Researcher: The target is an Ig-like domain-containing protein from an unclassified Erwinia, and the starting design is an 84-residue minibinder. How does it sit?

Target: QVDDLEVAADGLSITGTGEPGASITVRDADGNVISLPGTVVGEDGNFTVSLNIPQTNGETLSVTQTDEAGNPSDPATVDAGDTTPPAQVDDLEVAADGLSITG

Starting design: SMAALIAEMQRVMNEMRPRGIENPGLMPEGMAKLEGILDKMVAEAKPAHKAKIRQDFKEMTETDVNHIEKEAAKLKAARKKQNQ

Modelled complex:
Amino acid sequence: QVDDLEVAADGLSITGTGEPGASITVRDADGNVISLPGTVVGEDGNFTVSLNIPQTNGETLSVTQTDEAGNPSDPATVDAGDTTPPAQVDDLEVAADGLSITG
Amino acid sequence: SMAALIAEMQRVMNEMRPRGIENPGLMPEGMAKLEGILDKMVAEAKPAHKAKIRQDFKEMTETDVNHIEKEAAKLKAARKKQNQ
């Protein structure tokens, strides 16, 4: 089973750890594959898998690894938006980058 | 490299998706480009990974086609509503 899952702020990739040499597949809540093919867990145990469509709506995603013999793992889940982008321009009434503004 | 091919496939998908939503007749051209990239991925991959790469591509593109078809239908309906 993969571990340490994080969805990128732009919703276009997921990072995590797994078994070196295993292939990574990501599915949405409906079971549809949304990962691009070809991602293999690195020799250091890390992977970054790219997604076909941005996942920024808090959806629950499932990640499986498949070993070189073709055996899939039990899925691990991660919610899109689990990572928080820097928010200093989202909803604050503070001066930023040298401008004196509210809002 | 495999990373470069994945990035190229993602760029092509992102370019073709809005075009396919607006004009579904462009989908065969987009799919042909993606299949060309897939062939390169399979050629680079270790034998143990080739079948999985092909299966994941098939399933992922089915997801994208279904998404494109749904969005194209929404666009058509919205344009019809604007004409009433």

Modeller: The structures here are models, so every effect on binding is a prediction, not a measurement. Binder helices 1 and 3 meet the target's L36–P37–G38 loop, largely through hydrophobic side chains. Binder K52 and D56 hydrogen-bond to target T25, and binder R17 to the backbone of target N52.

Researcher: Gain, loss or no change from A48→G/E59→R in the binder?

Modeller: No change is predicted, so the starting design remains the working design. In helix 3, G48 gives up alanine's contact with target E68. R59 still rests on target V33, though near the like-charged target R27.

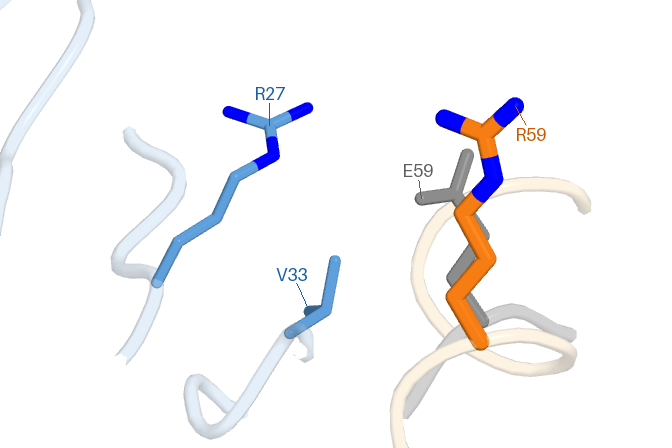
E59→R beside target R27 and V33, with the old side chain gray, the new one orange and target residues blue. These views use one predicted model apiece and draw its polar contacts as dashes; only those that persist from model to model count as bonds in the text.

Researcher: Does R17→Y/G25→K weaken or strengthen binding?

Modeller: It strengthens predicted binding and becomes the working design. Y17 loses arginine's hydrogen bond, and neither it nor K25, in helix 2, steadily touches the target. Binder M60 gains target P37 and binder D64 bonds to target N52, so the benefit may be indirect.

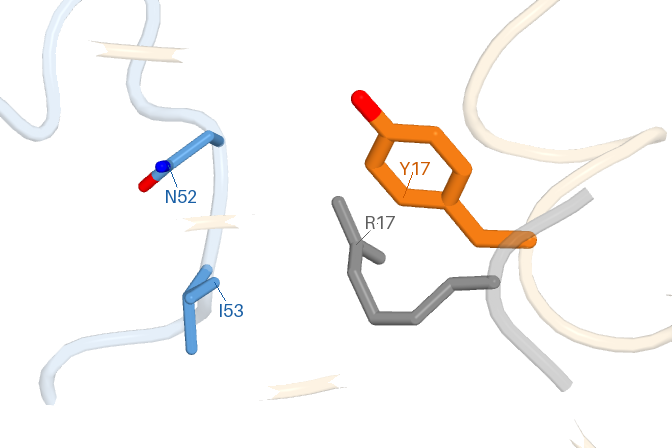
R17→Y near target N52 and I53.

Researcher: Does M41→Q/E59→V reduce the binder's hold?

Modeller: Yes, the modelled hold is reduced, and we drop both. Q41, in helix 2, adds a hydrogen bond to target P37's backbone, and V59 keeps target V33. But binder D56 loses target P37 and binder M60 loses target S35, which may outweigh the new bonds.

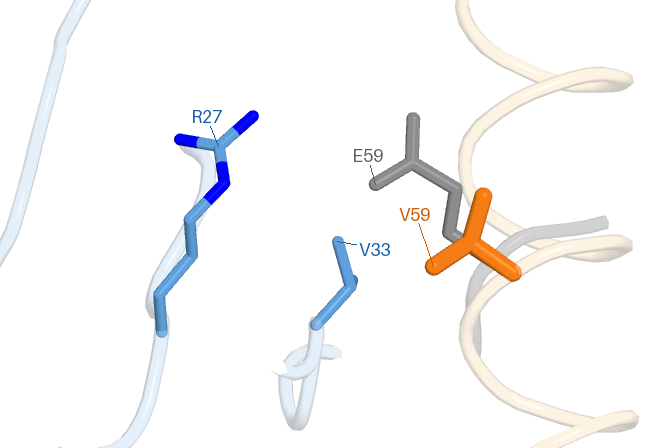
E59→V with target R27 and V33.

Researcher: Gain, loss or no change from Q10→N/D56→A?

Modeller: A large predicted loss. Binder Q10 lies against target L36, and D56 against target T25 and P37. With the first shortened and the second unable to bond to T25, the binder has no reliable placement. Either substitution could be responsible.

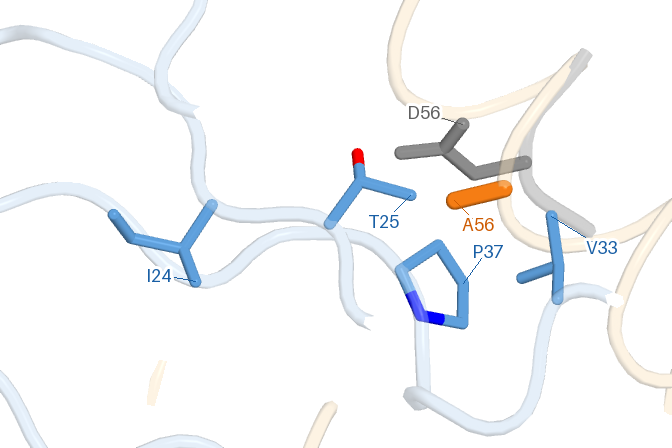
D56→A laid onto the earlier pose, near target T25 and P37.

Researcher: Does A48→P/K52→P weaken or strengthen binding?

Modeller: It weakens predicted binding sharply, leaving the binder's position uncertain. Proline lacks the amine that binder K52 offers target T25, and it has no backbone NH, so two of them may distort helix 3.

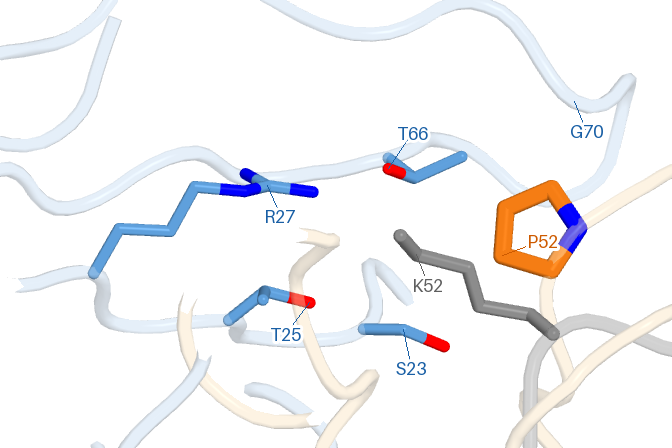
K52→P laid onto the earlier pose, near target S23, T25 and R27.

Researcher: Does K52→A/E59→Q reduce the hold?

Modeller: Yes, the predicted hold slips. Q59 keeps target V33, while A52 loses the bond to target T25 and only grazes target S23. Lysine's reach may matter despite target R27 nearby, though the pairing leaves that open.

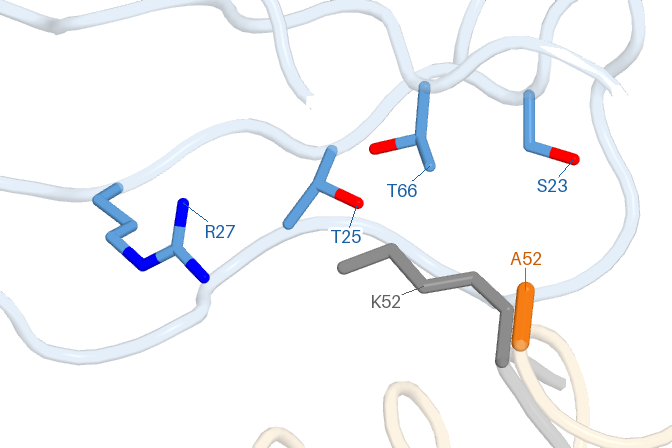
K52→A with target S23, T25 and R27.

Researcher: Gain, loss or no change from Q10→N/D56→W?

Modeller: A large computed loss, with no dependable binding arrangement. Tryptophan may be too bulky for aspartate's place by target T25 and P37. However, the alanine design also carries Q10→N, which could explain both results.

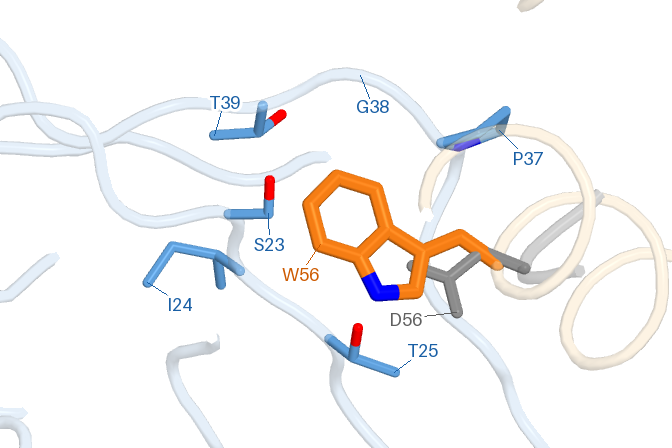
D56→W laid onto the earlier pose, near target T25 and P37.

Researcher: Does M13→W/H67→Y weaken or strengthen binding?

Modeller: It weakens it in the model. W13, in helix 1, keeps target N52 but loses L36, and Y67, in helix 3, loses histidine's contact with target I53. The larger rings apparently fit less well.

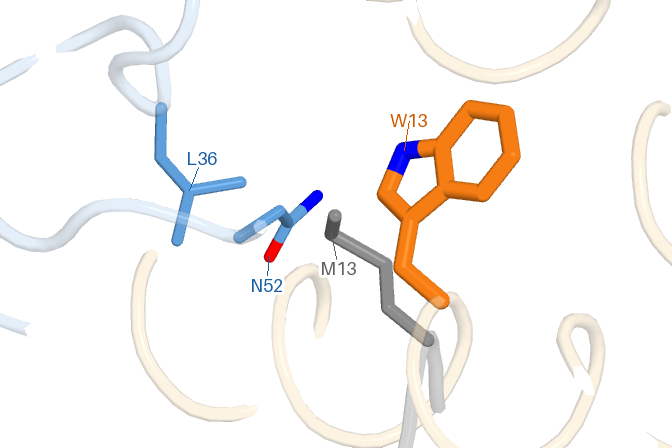
M13→W with target L36 and N52.

Researcher: Does Y17→R/G20→A reduce the hold?

Modeller: No, the predicted hold becomes firmer, and this is now the working design, still carrying K25. R17 regains the backbone of target N52, while the added contacts of binder M60 and D64 disappear. A20 makes no steady target contact, but alanine may stabilize helix 1 better than glycine. Their contributions can't be separated.

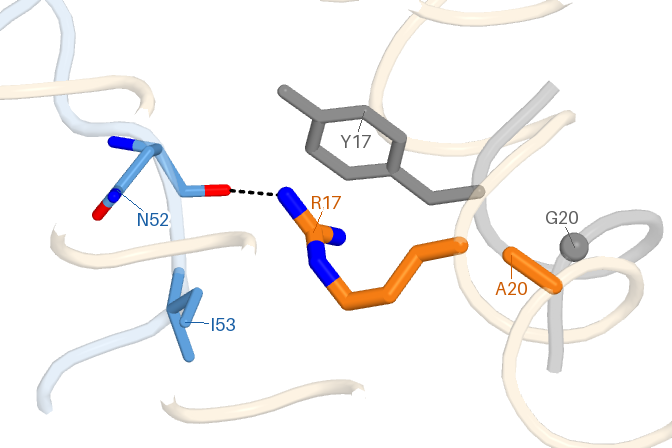
Y17→R/G20→A, with target N52 and I53.

Researcher: Gain, loss or no change from D64→Y?

Modeller: A predicted gain, so Y64 joins the working design. Like aspartate, it only brushes target N52 and I53. Binder R17 loses its hydrogen bond, but binder K52 gains target S23, and binder M60 gains target I34 and a bond from its own backbone to target N52. Helix 3 may simply seat better.

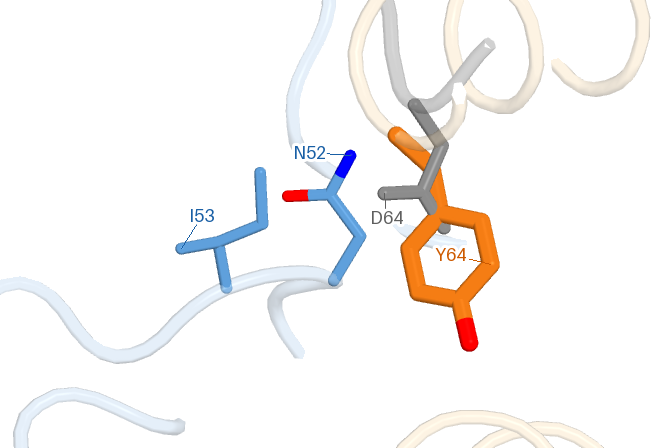
D64→Y beside target N52 and I53.

Researcher: Does Q10→F/E59→W weaken or strengthen binding?

Modeller: Neither; predicted binding is steady, and the working design stands. F10 trades hydrogen bonds to the backbone of target L12 and L51 for packing on target L12, L36 and S50, perhaps an even exchange. W59 keeps target V33.

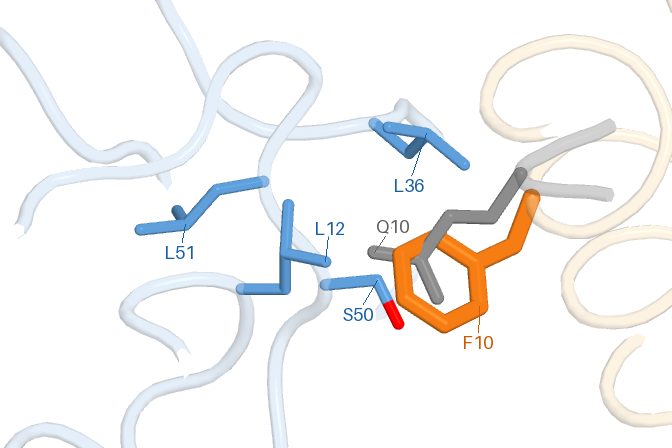
Q10→F among target L12, L36, S50 and L51.

Researcher: Does M13→Y/I53→Q reduce the hold?

Modeller: Yes, the modelled hold is greatly reduced. Y13 keeps methionine's partners, but Q53 loses target G38, and binder D56 and F57 lose target P37. Polar glutamine may suit this nonpolar patch poorly, though tyrosine's bulk could contribute.

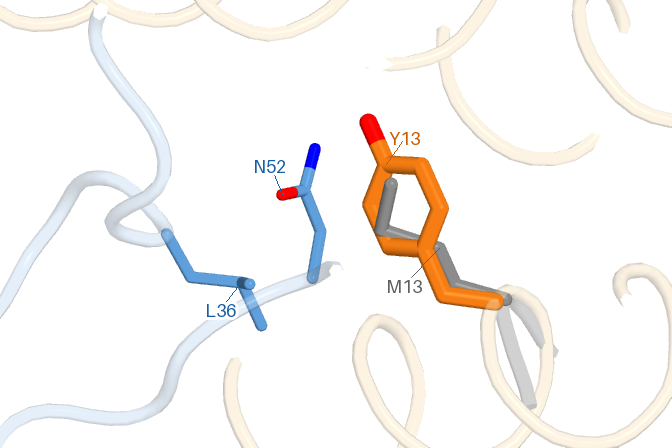
M13→Y with target L36 and N52.

Researcher: Gain, loss or no change from R17→Y/D56→Y?

Modeller: A large predicted loss. Y17 adds target I53 to arginine's contact with target P54, but Y56 only skims the target, and binder positions 52 and 56 both lose their bonds to target T25. Since Y17 appears in an earlier gain, I suspect Y56.

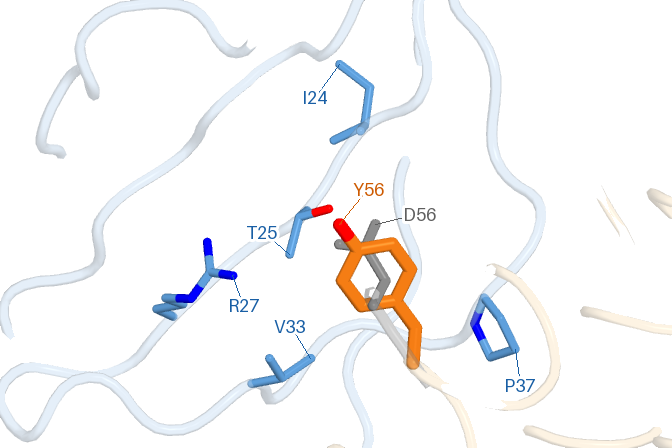
D56→Y near target T25, R27, V33 and P37.

Researcher: Does I6→L/Y64→F weaken or strengthen binding?

Modeller: It weakens computed binding. F64 packs against target N52, but L6, in helix 1, loosens isoleucine's fit on target L36 and G38, and binder M2 also loses G38. Side-chain branching may matter here, although the lost tyrosine hydroxyl could too.

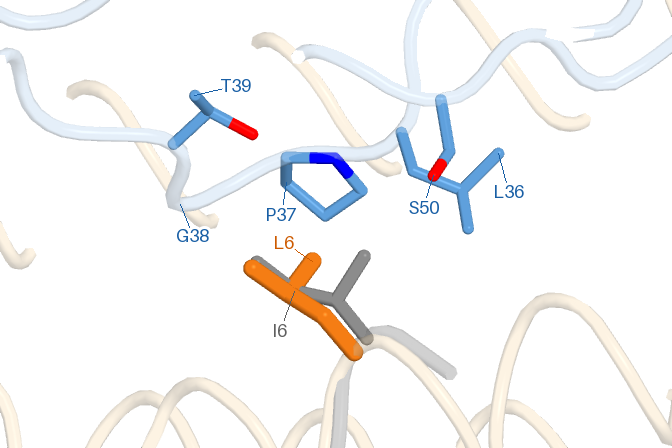
I6→L along target L36, P37 and G38.

Researcher: Does D56→E/T63→S reduce the hold?

Modeller: No, the predicted hold is about the same, so we keep the working design. E56 leaves target P37 but preserves a carboxylate bond to target T25, even as binder K52 loses its own. S63 keeps threonine's bond to target V33's backbone and adds one to target N52. Conserving the chemistry seems sufficient.

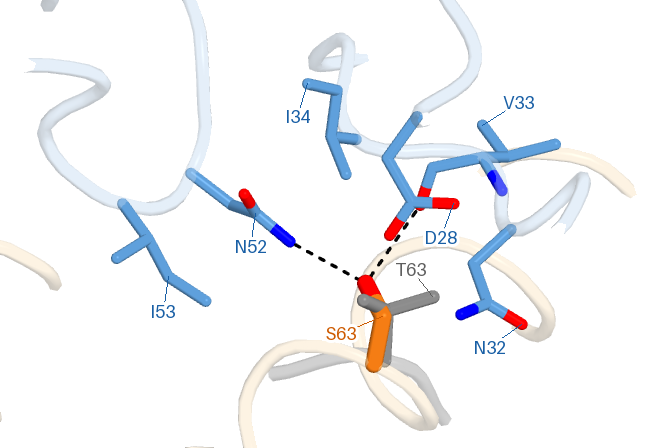
T63→S with target N32, V33 and N52.

Researcher: Gain, loss or no change from I53→W/T63→W?

Modeller: A predicted loss. W53 keeps target P37 and G38, reaches target V40 and bonds to target S23. W63 gains target I53 but forfeits the hydroxyl's bond to target V33, and binder K52 loses target S23 and T25. The added packing apparently doesn't compensate.

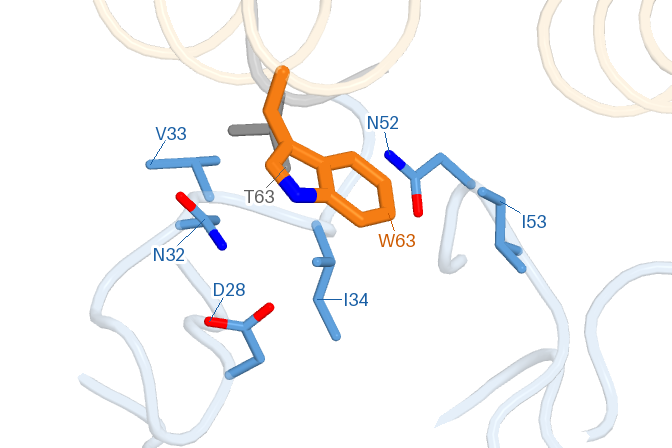
T63→W with target N32, V33 and I53.

Researcher: Does M60→L weaken or strengthen binding?

Modeller: Neither, by prediction, and M60 stays. Leucine still covers target I34, S35 and L36, exchanging target N52 for V33. Either aliphatic side chain seems to suit this stretch.

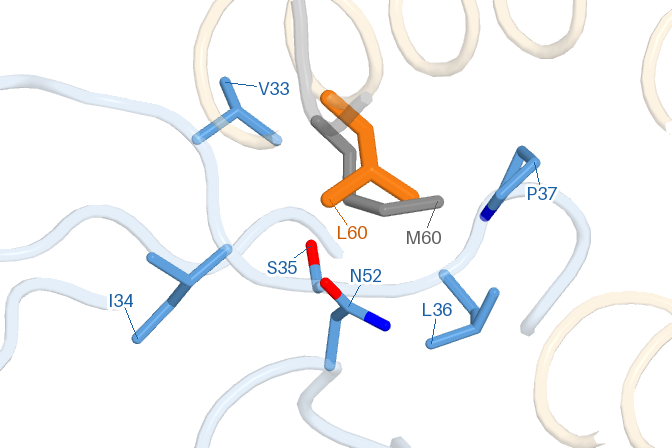
M60→L along target V33 to L36, with N52.

Researcher: Does M2→T reduce the hold?

Modeller: No, the modelled hold is essentially unaffected, and we retain M2. Threonine hardly reaches target G38, which methionine covers, so this contact at the start of helix 1 looks dispensable.

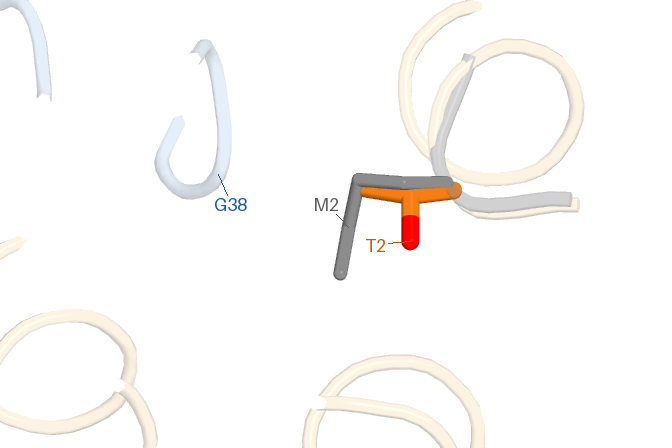
M2→T near target G38.

Researcher: Gain, loss or no change from K46→R/I53→W?

Modeller: No predicted change, so neither is adopted. R46, in a binder loop, keeps lysine's salt bridge with target E68, and W53 repeats its earlier contacts. Its being tolerated here points to T63→W as the likelier cause of that earlier loss.

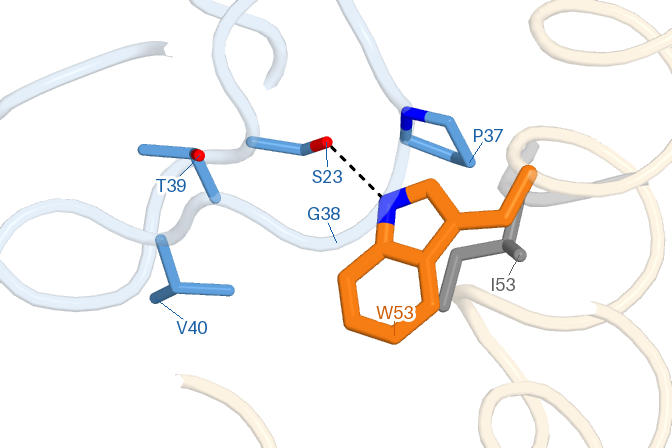
I53→W with target S23, P37, G38 and V40.

Researcher: Which design is best overall?

Modeller: The one carrying G20→A/G25→K/D64→Y. It is predicted to bind far better than the start, with a confidently modelled interface, although none of those residues makes a firm target contact.

Final design: SMAALIAEMQRVMNEMRPRAIENPKLMPEGMAKLEGILDKMVAEAKPAHKAKIRQDFKEMTETYVNHIEKEAAKLKAARKKQNQ

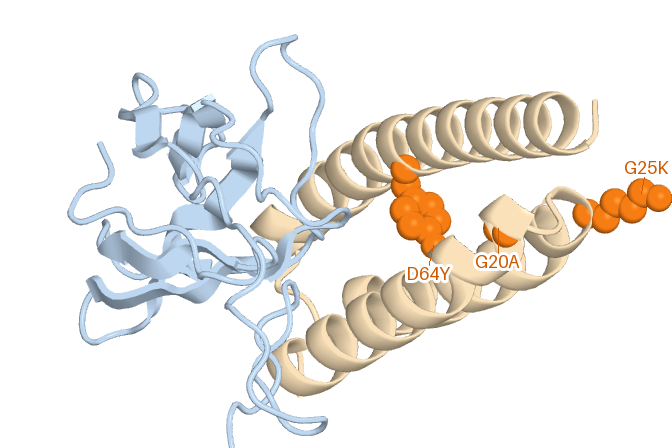
The final complex, target pale blue and binder pale orange, with side chains that differ from the start as orange spheres.

Researcher: What does this target want from a binder?

Modeller: The predictions favor close nonpolar packing on target L36, P37 and G38, supplied by binder I6, M9, M13, I53, F57 and M60. Leucine also serves at binder position 60, and tryptophan can at 53.

Around that patch, they favor an acidic residue at binder 56 and probably lysine at 52, facing target T25, and a small hydroxyl side chain at 63 for target V33's backbone. Binder 46 takes either lysine or arginine opposite target E68, 10 accepts glutamine or phenylalanine, and 2 and 59 appear permissive. A20, K25 and Y64 are worth keeping, with only Y64's predicted benefit seen on its own.

The choices to avoid all come from paired substitutions, so each is tentative: prolines in helix 3, alanine or aromatics at 56, asparagine at 10, large rings at 13 or 63, glutamine at 53 and leucine at 6.